The surface covered by this nanobody lay mainly along two helical stretches of a DinB superfamily protein from Nakamurella panacisegetis. Leucine, alanine, proline and valine formed a nonpolar patch there, bordered by charged side chains and a short loop.

Target sequence: MPDPDDKDWTWVLDRPCPECGFTTSAVDRHRIADRLLAATPRWRTALSAADAATRPAPTIWSIVEYGCHTRDVHTTFGRRGRLIQEQQDPVFANWNQDETALEKRYWEADPADVAREIEREAVSAAGVFSGLSDAQWARVGRRSNGSVFTMETLGLYYLHDIEHHLHDVER

Starting nanobody: QVQLVETGGGLVQPGGSLRLSCTASGFTFPIDMATWYRQAPGKQRELVAVIFGPDGSTNYTDSVRGRFTISRDNTKNMVYLQMNSLKPEDTAVYYCNVGARGSWGQGTQVTVSS

This is the structural model for those sequences.
Amino acid sequence: MPDPDDKDWTWVLDRPCPECGFTTSAVDRHRIADRLLAATPRWRTALSAADAATRPAPTIWSIVEYGCHTRDVHTTFGRRGRLIQEQQDPVFANWNQDETALEKRYWEADPADVAREIEREAVSAAGVFSGLSDAQWARVGRRSNGSVFTMETLGLYYLHDIEHHLHDVER
Amino acid sequence: QVQLVETGGGLVQPGGSLRLSCTASGFTFPIDMATWYRQAPGKQRELVAVIFGPDGSTNYTDSVRGRFTISRDNTKNMVYLQMNSLKPEDTAVYYCNVGARGSWGQGTQVTVSS
Repeated sequence: MPDPDDKDWTWVLDRPCPECGFTTSAVDRHRIADRLLAATPRWRTALSAADAATRPAPTIWSIVEYGCHTRDVHTTFGRRGRLIQEQQDPVFANWNQDETALEKRYWEADPADVAREIEREAVSAAGVFSGLSDAQWARVGRRSNGSVFTMETLGLYYLHDIEHHLHDVER
Repeated sequence: QVQLVETGGGLVQPGGSLRLSCTASGFTFPIDMATWYRQAPGKQRELVAVIFGPDGSTNYTDSVRGRFTISRDNTKNMVYLQMNSLKPEDTAVYYCNVGARGSWGQGTQVTVSS
């Protein structure tokens, strides 16, 4: 089991990610859906590796564990995006990613199943971020820890998570 | 550079069918992914359908599920959208995309009107 990771990545909304180079000012919000979908074949490729289920070290997740995380990021942020569109200024719970990994037993997942699950969840979530008007992008929601997002900053934060872990696994 | 040409649009009555085609050039097939988007007057471009490679799994937005079918022919560098049971709300310019390319073609107009 890797050690818990409770980093708050919201700082990426303000400056480039030093690890993967993600830069919010370079992202066209109307392309967020397309970029979420485009990461999906890259995950299929990564998950096809012979060692996809093997951790490189005891504290570092395997490709399949990061794949499960990616699937659940799509599910979580799709849900949050829907809440922002459906409710006025909704509050959504902070997500404990390490608890989810333990509860769902990420290390036992089959890489081919995970690749298909990522495809399904990515399309559902990308649909939430497509076709949005200016007013829809400006709608707000907040995480229970006090972080405030617009639909746009939520999408940027989400896209960074998806693309960042590809940088880690495609080595 | 990727170039995309959409064809097959037209004027059709509600309940009718059209088959859209997309020719893609400027990259090596097979492609990992192809999509169709549409843009109605005064609205933003929205996702309609996606096909993933290599096994060709497909998915659709709810408003078109069961009526539209995306497919591809990698030997001809073609992507298709078969549209059945067309409704006035399907009226839009339809665009294809292949992979994560930023360029859009001119699109093809679909008008569903009685």

Residues are numbered sequentially along each chain, not by an antibody scheme. All structures and binding changes were computed from modelled interfaces, not measured.

At the start, the binder's CDR1 and CDR2 covered target L37, A38, P41 and V123, and CDR2 made polar contacts with target R44 and E119. CDR3 reached target R31, while the framework met the target loop at S130 and G131. Each mutant was compared with the reference, the best design up to that point.

D32F, in CDR1, was predicted to bind far worse. The aspartate had rested against target P41, whereas the phenylalanine met target T24, T153 and L156 in a different binding orientation. An exposed aromatic ring may have favored another patch over the original site.

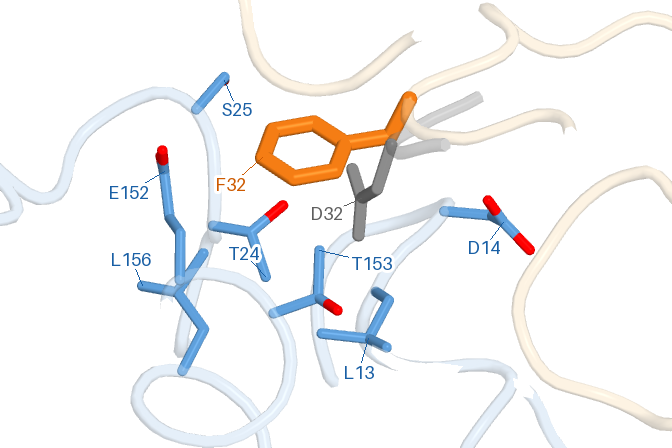
D32F near target T24, T153 and L156, with the old binder laid onto the new pose (old side chain gray, new orange, target residues blue). Here and below, any dashes link polar atoms that lie close in one sampled model; a bond that most other predictions lack is treated as absent in the text.

G99N, in CDR3, was predicted to stabilize the complex and became the reference. Neither residue held a steady contact with the target, although binder V50 gained one with target L37. The benefit was presumably indirect, perhaps because replacing a flexible glycine restrained the loop.

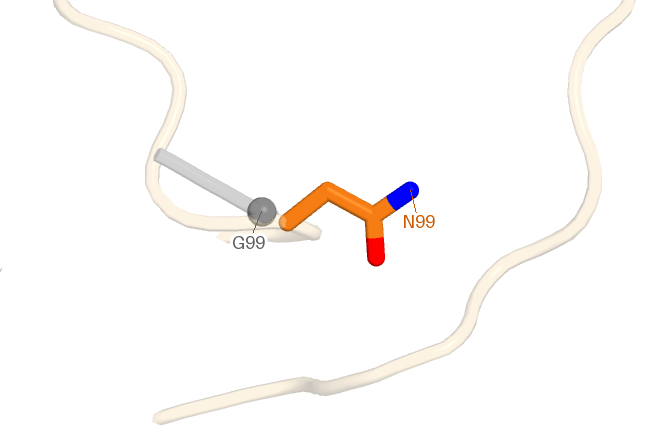
G99N, with no target residue near enough to draw.

D32M/M33W/R101W underperformed by a wide margin in silico. In the reference, binder D32 and M33 shared target P41, M33 also covered target L37 and A38, and binder R101 grazed target R31. The mutant could not be placed reliably. Added bulk was a possible cause, but no single mutation could be blamed.

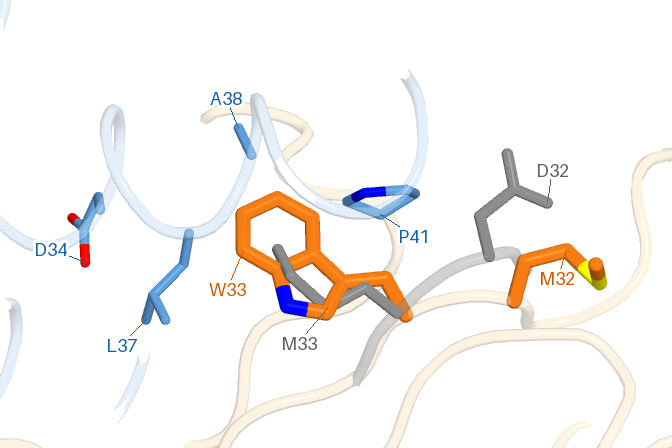
M33W and D32M laid onto the reference pose, near target L37, A38 and P41.

Much weaker binding was predicted for M33S/F52W/A100E, which had no dependable bound arrangement. Serine shortened a side chain that had covered the nonpolar patch, tryptophan enlarged the ring between target P41 and V123, and glutamate introduced a negative charge near target D34. Any of these could have contributed.

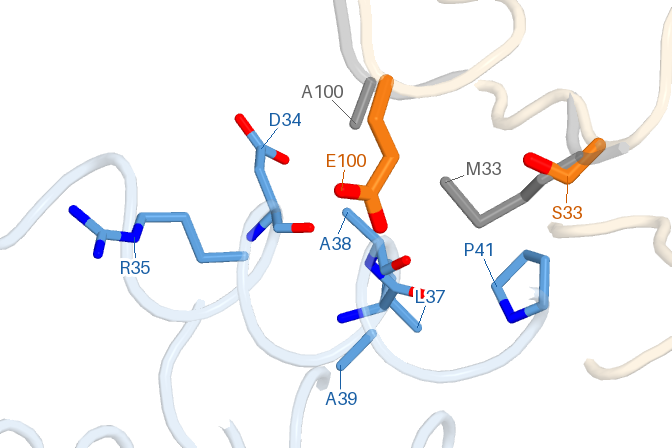
A100E and M33S laid onto the reference pose, near target D34, L37 and A38.

F52Y, in CDR2, was predicted to destabilize the complex severely. Phenylalanine had spanned both target helices, touching T40 and P41 on one and E119 and V123 on the other; tyrosine kept only the latter side. Binder P54 gained contact with target R44, but binder M33 lost target P41, binder L47 lost target A126, and binder Y37 lost its hydrogen bond to target D34. The site apparently could not house the added hydroxyl without shifting the interface.

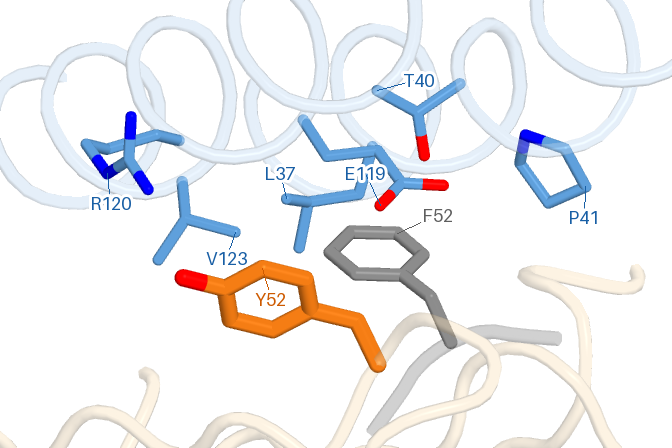
F52Y among target T40, P41, E119 and V123.

With V50L, also in CDR2, the nanobody was predicted to bind far worse. Valine had sat against target L37 and V123, and leucine left no trustworthy placement. Since both are nonpolar, the difficulty probably lay in length or branching.

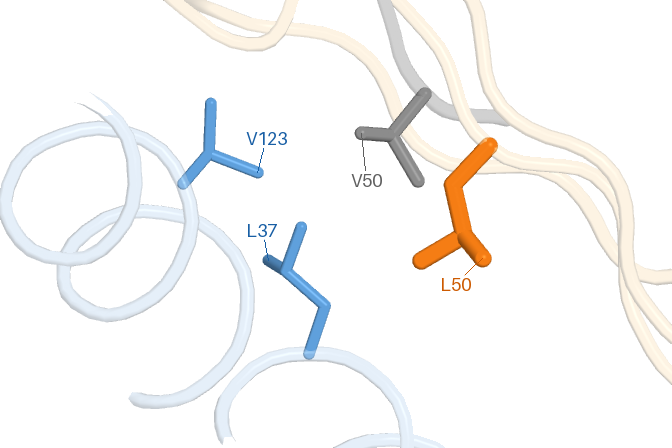
V50L beside target L37 and V123.

D55L underperformed the reference in silico. The CDR2 aspartate had formed a salt bridge with target R44, while leucine found no lasting partner. Loss of that charge pair was the likely cost.

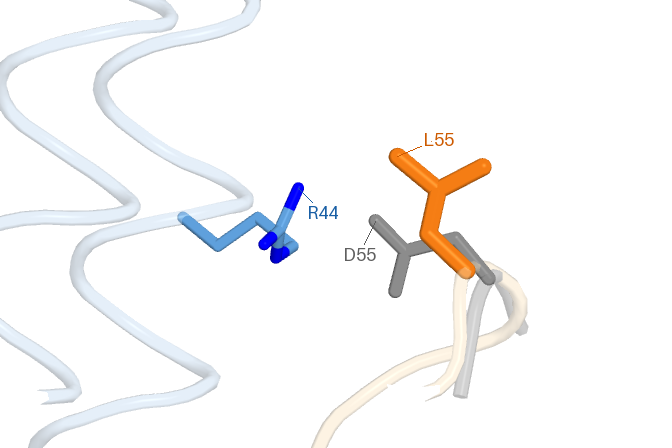
D55L beside target R44.

A large destabilization was predicted for A100G, in CDR3. Alanine had brushed target R31, D34 and A38, and glycine no longer reached A38. Binder F52 gained target L37, but the framework loosened: binder Q44 lost target H30, and binder L47 lost target A126 and its backbone hydrogen bond to target S130. In this reference, the methyl group may have helped to seat the binder.

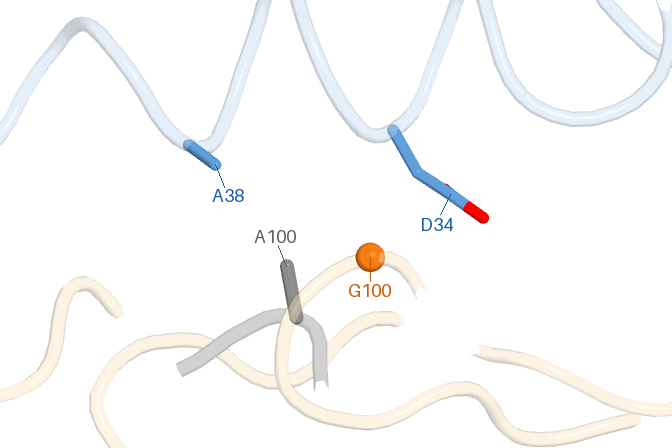
A100G near target D34 and A38.

G102R, further along CDR3, was predicted to bind much worse. Both residues only skimmed target R31, and binder A100 gained packing against target D34, so the contacts did not explain the loss. Repulsion between the arginines was one possibility.

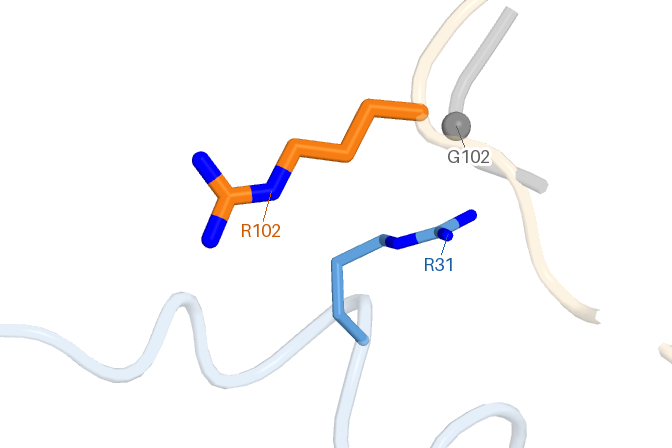
G102R beside target R31.

In silico, D32W/V50W/G102Y underperformed badly and gave no credible binding mode. Large aromatics replaced small residues that had faced target P41, the L37 and V123 pair, and R31, respectively. Crowding was plausible, although its source was not isolated.

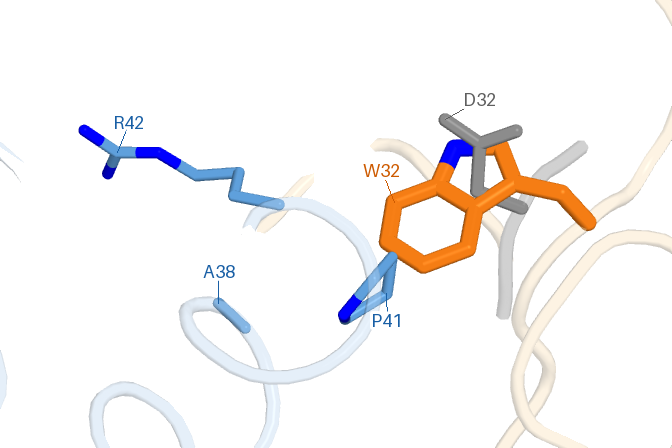
D32W laid onto the reference pose, near target A38, P41 and R42.

A100S left predicted binding essentially unchanged and was not kept. Serine retained light contact with target D34 and A38, though not R31. A small side chain seemed sufficient here, with no evident return from the hydroxyl.

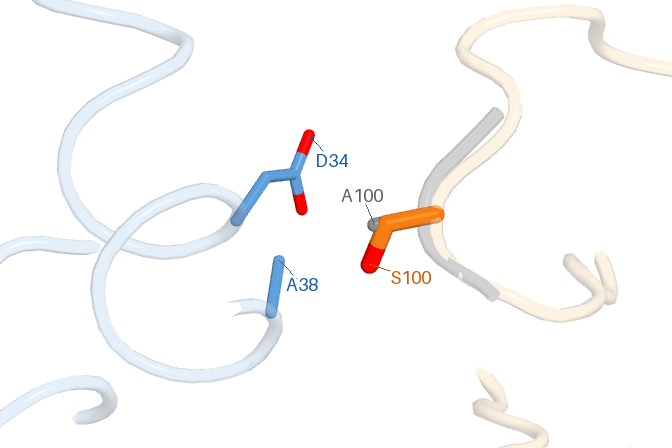
A100S near target D34 and A38.

D32L/V50A/S57T was predicted to destabilize the complex greatly, leaving its geometry uncertain. The mutations removed the charge beside target P41, trimmed the side chain against target L37 and V123, and added a branch to the serine that had hydrogen-bonded to target E119. Their separate effects remained unknown.

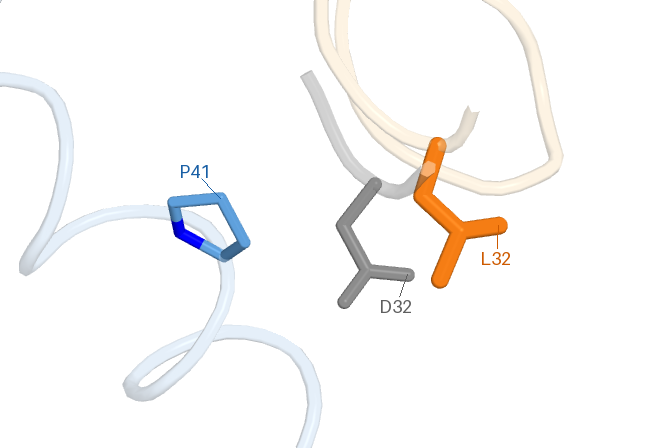
D32L laid onto the reference pose, beside target P41.

The mutant F52E/N59G/G102R was predicted to bind far worse and could not be positioned with confidence. A carboxylate replaced the ring bridging the target helices, and glycine removed the side chain that had lain on target V123. Both changes looked costly, but G102R had already been damaging alone.

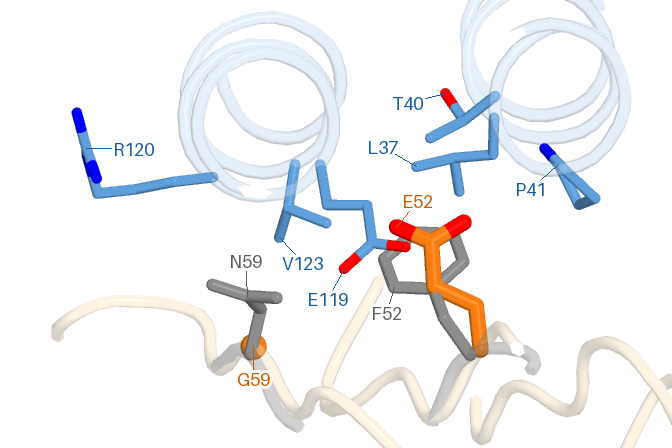
F52E and N59G laid onto the reference pose, near target P41, E119 and V123.

V50I/F52Y/A100K underperformed heavily in silico, with no well-defined complex. Isoleucine added bulk beside target L37 and V123, and lysine brought a long cation near target R31 and D34. Because F52Y alone had caused a large predicted loss, the result said little about either companion.

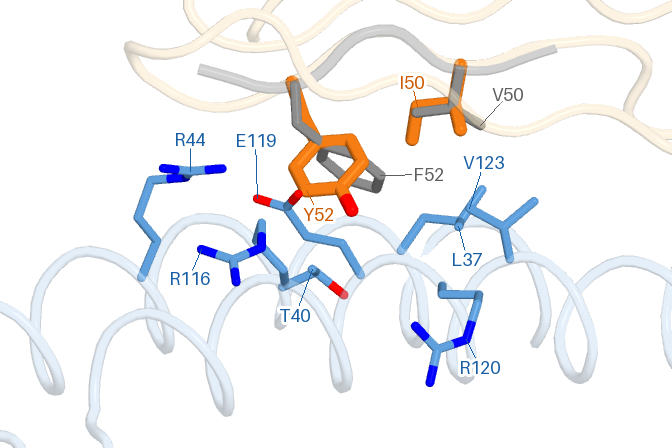
F52Y and V50I laid onto the reference pose, near target L37, T40, E119 and V123.

M33Y, in CDR1, was predicted to bind better and joined G99N in the reference. Tyrosine covered target L37, A38 and P41 as methionine had, and binder N59 gained contact with target R120. A flat, rigid ring may have matched this nonpolar helical face more closely than a flexible chain.

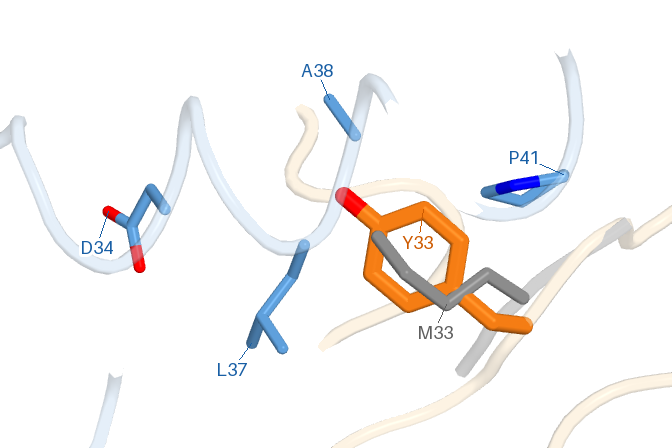
M33Y near target D34, L37, A38 and P41.

G102D performed on a par with the reference in silico and was set aside. Neither glycine nor aspartate engaged the target steadily. A backbone hydrogen bond appeared between binder S57 and target E119, without evident benefit.

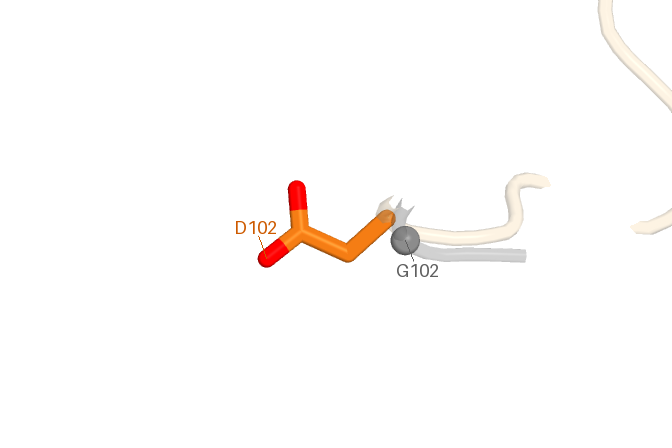
G102D, with no target residue within drawing range.

T58A/A100G/G102D outperformed the reference in silico, and all three mutations were carried forward. Binder positions 58, in CDR2, and 102 had no persistent target contact before or after. At position 100, a backbone hydrogen bond to target R31, present in this reference, gave way to a glancing touch, while framework D62 gained a hydrogen bond to target S124. A100G had been harmful before M33Y, G102D had been neutral, and T58A was never tried alone, so the gain could not be assigned to one mutation.

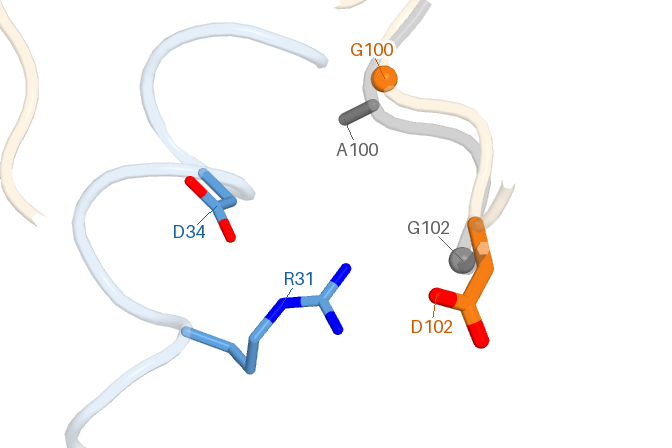
A100G and G102D near target R31 and D34.

The best design overall, M33Y/T58A/G99N/A100G/G102D, was predicted to bind far better than the starting nanobody, and its interface was modelled with confidence.

Final sequence: QVQLVETGGGLVQPGGSLRLSCTASGFTFPIDYATWYRQAPGKQRELVAVIFGPDGSANYTDSVRGRFTISRDNTKNMVYLQMNSLKPEDTAVYYCNVNGRDSWGQGTQVTVSS

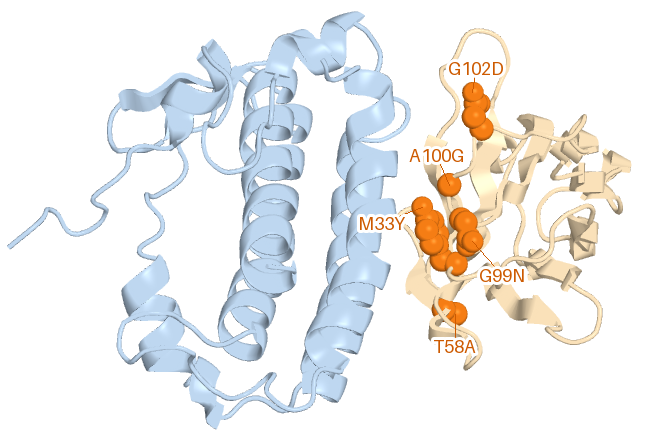
The final complex, with the target pale blue, the binder pale orange and side chains that differ from the start as orange spheres.

Taken together, the predictions favored a closely fitted nonpolar core: tyrosine at binder position 33 over target L37, A38 and P41, valine at binder position 50 against target L37 and V123, and phenylalanine at binder position 52 across both helices. Around it they favored keeping binder D32 beside target P41 and an acid at binder position 55 for target R44. In the best model, binder S57 hydrogen-bonded to target E119, and binder N59 lay against target E119, R120 and V123. The framework also took part, with Y37 bonding to target D34, binder Q44 and L47 holding the target loop, and binder D62 pairing with target R82 and S124.

The predictions disfavored even modest enlargement at binder positions 50 and 52, an aromatic ring at 32 and arginine at 102. In CDR3 they favored asparagine at 99 and a small residue at 100, with glycine acceptable there only alongside the other mutations.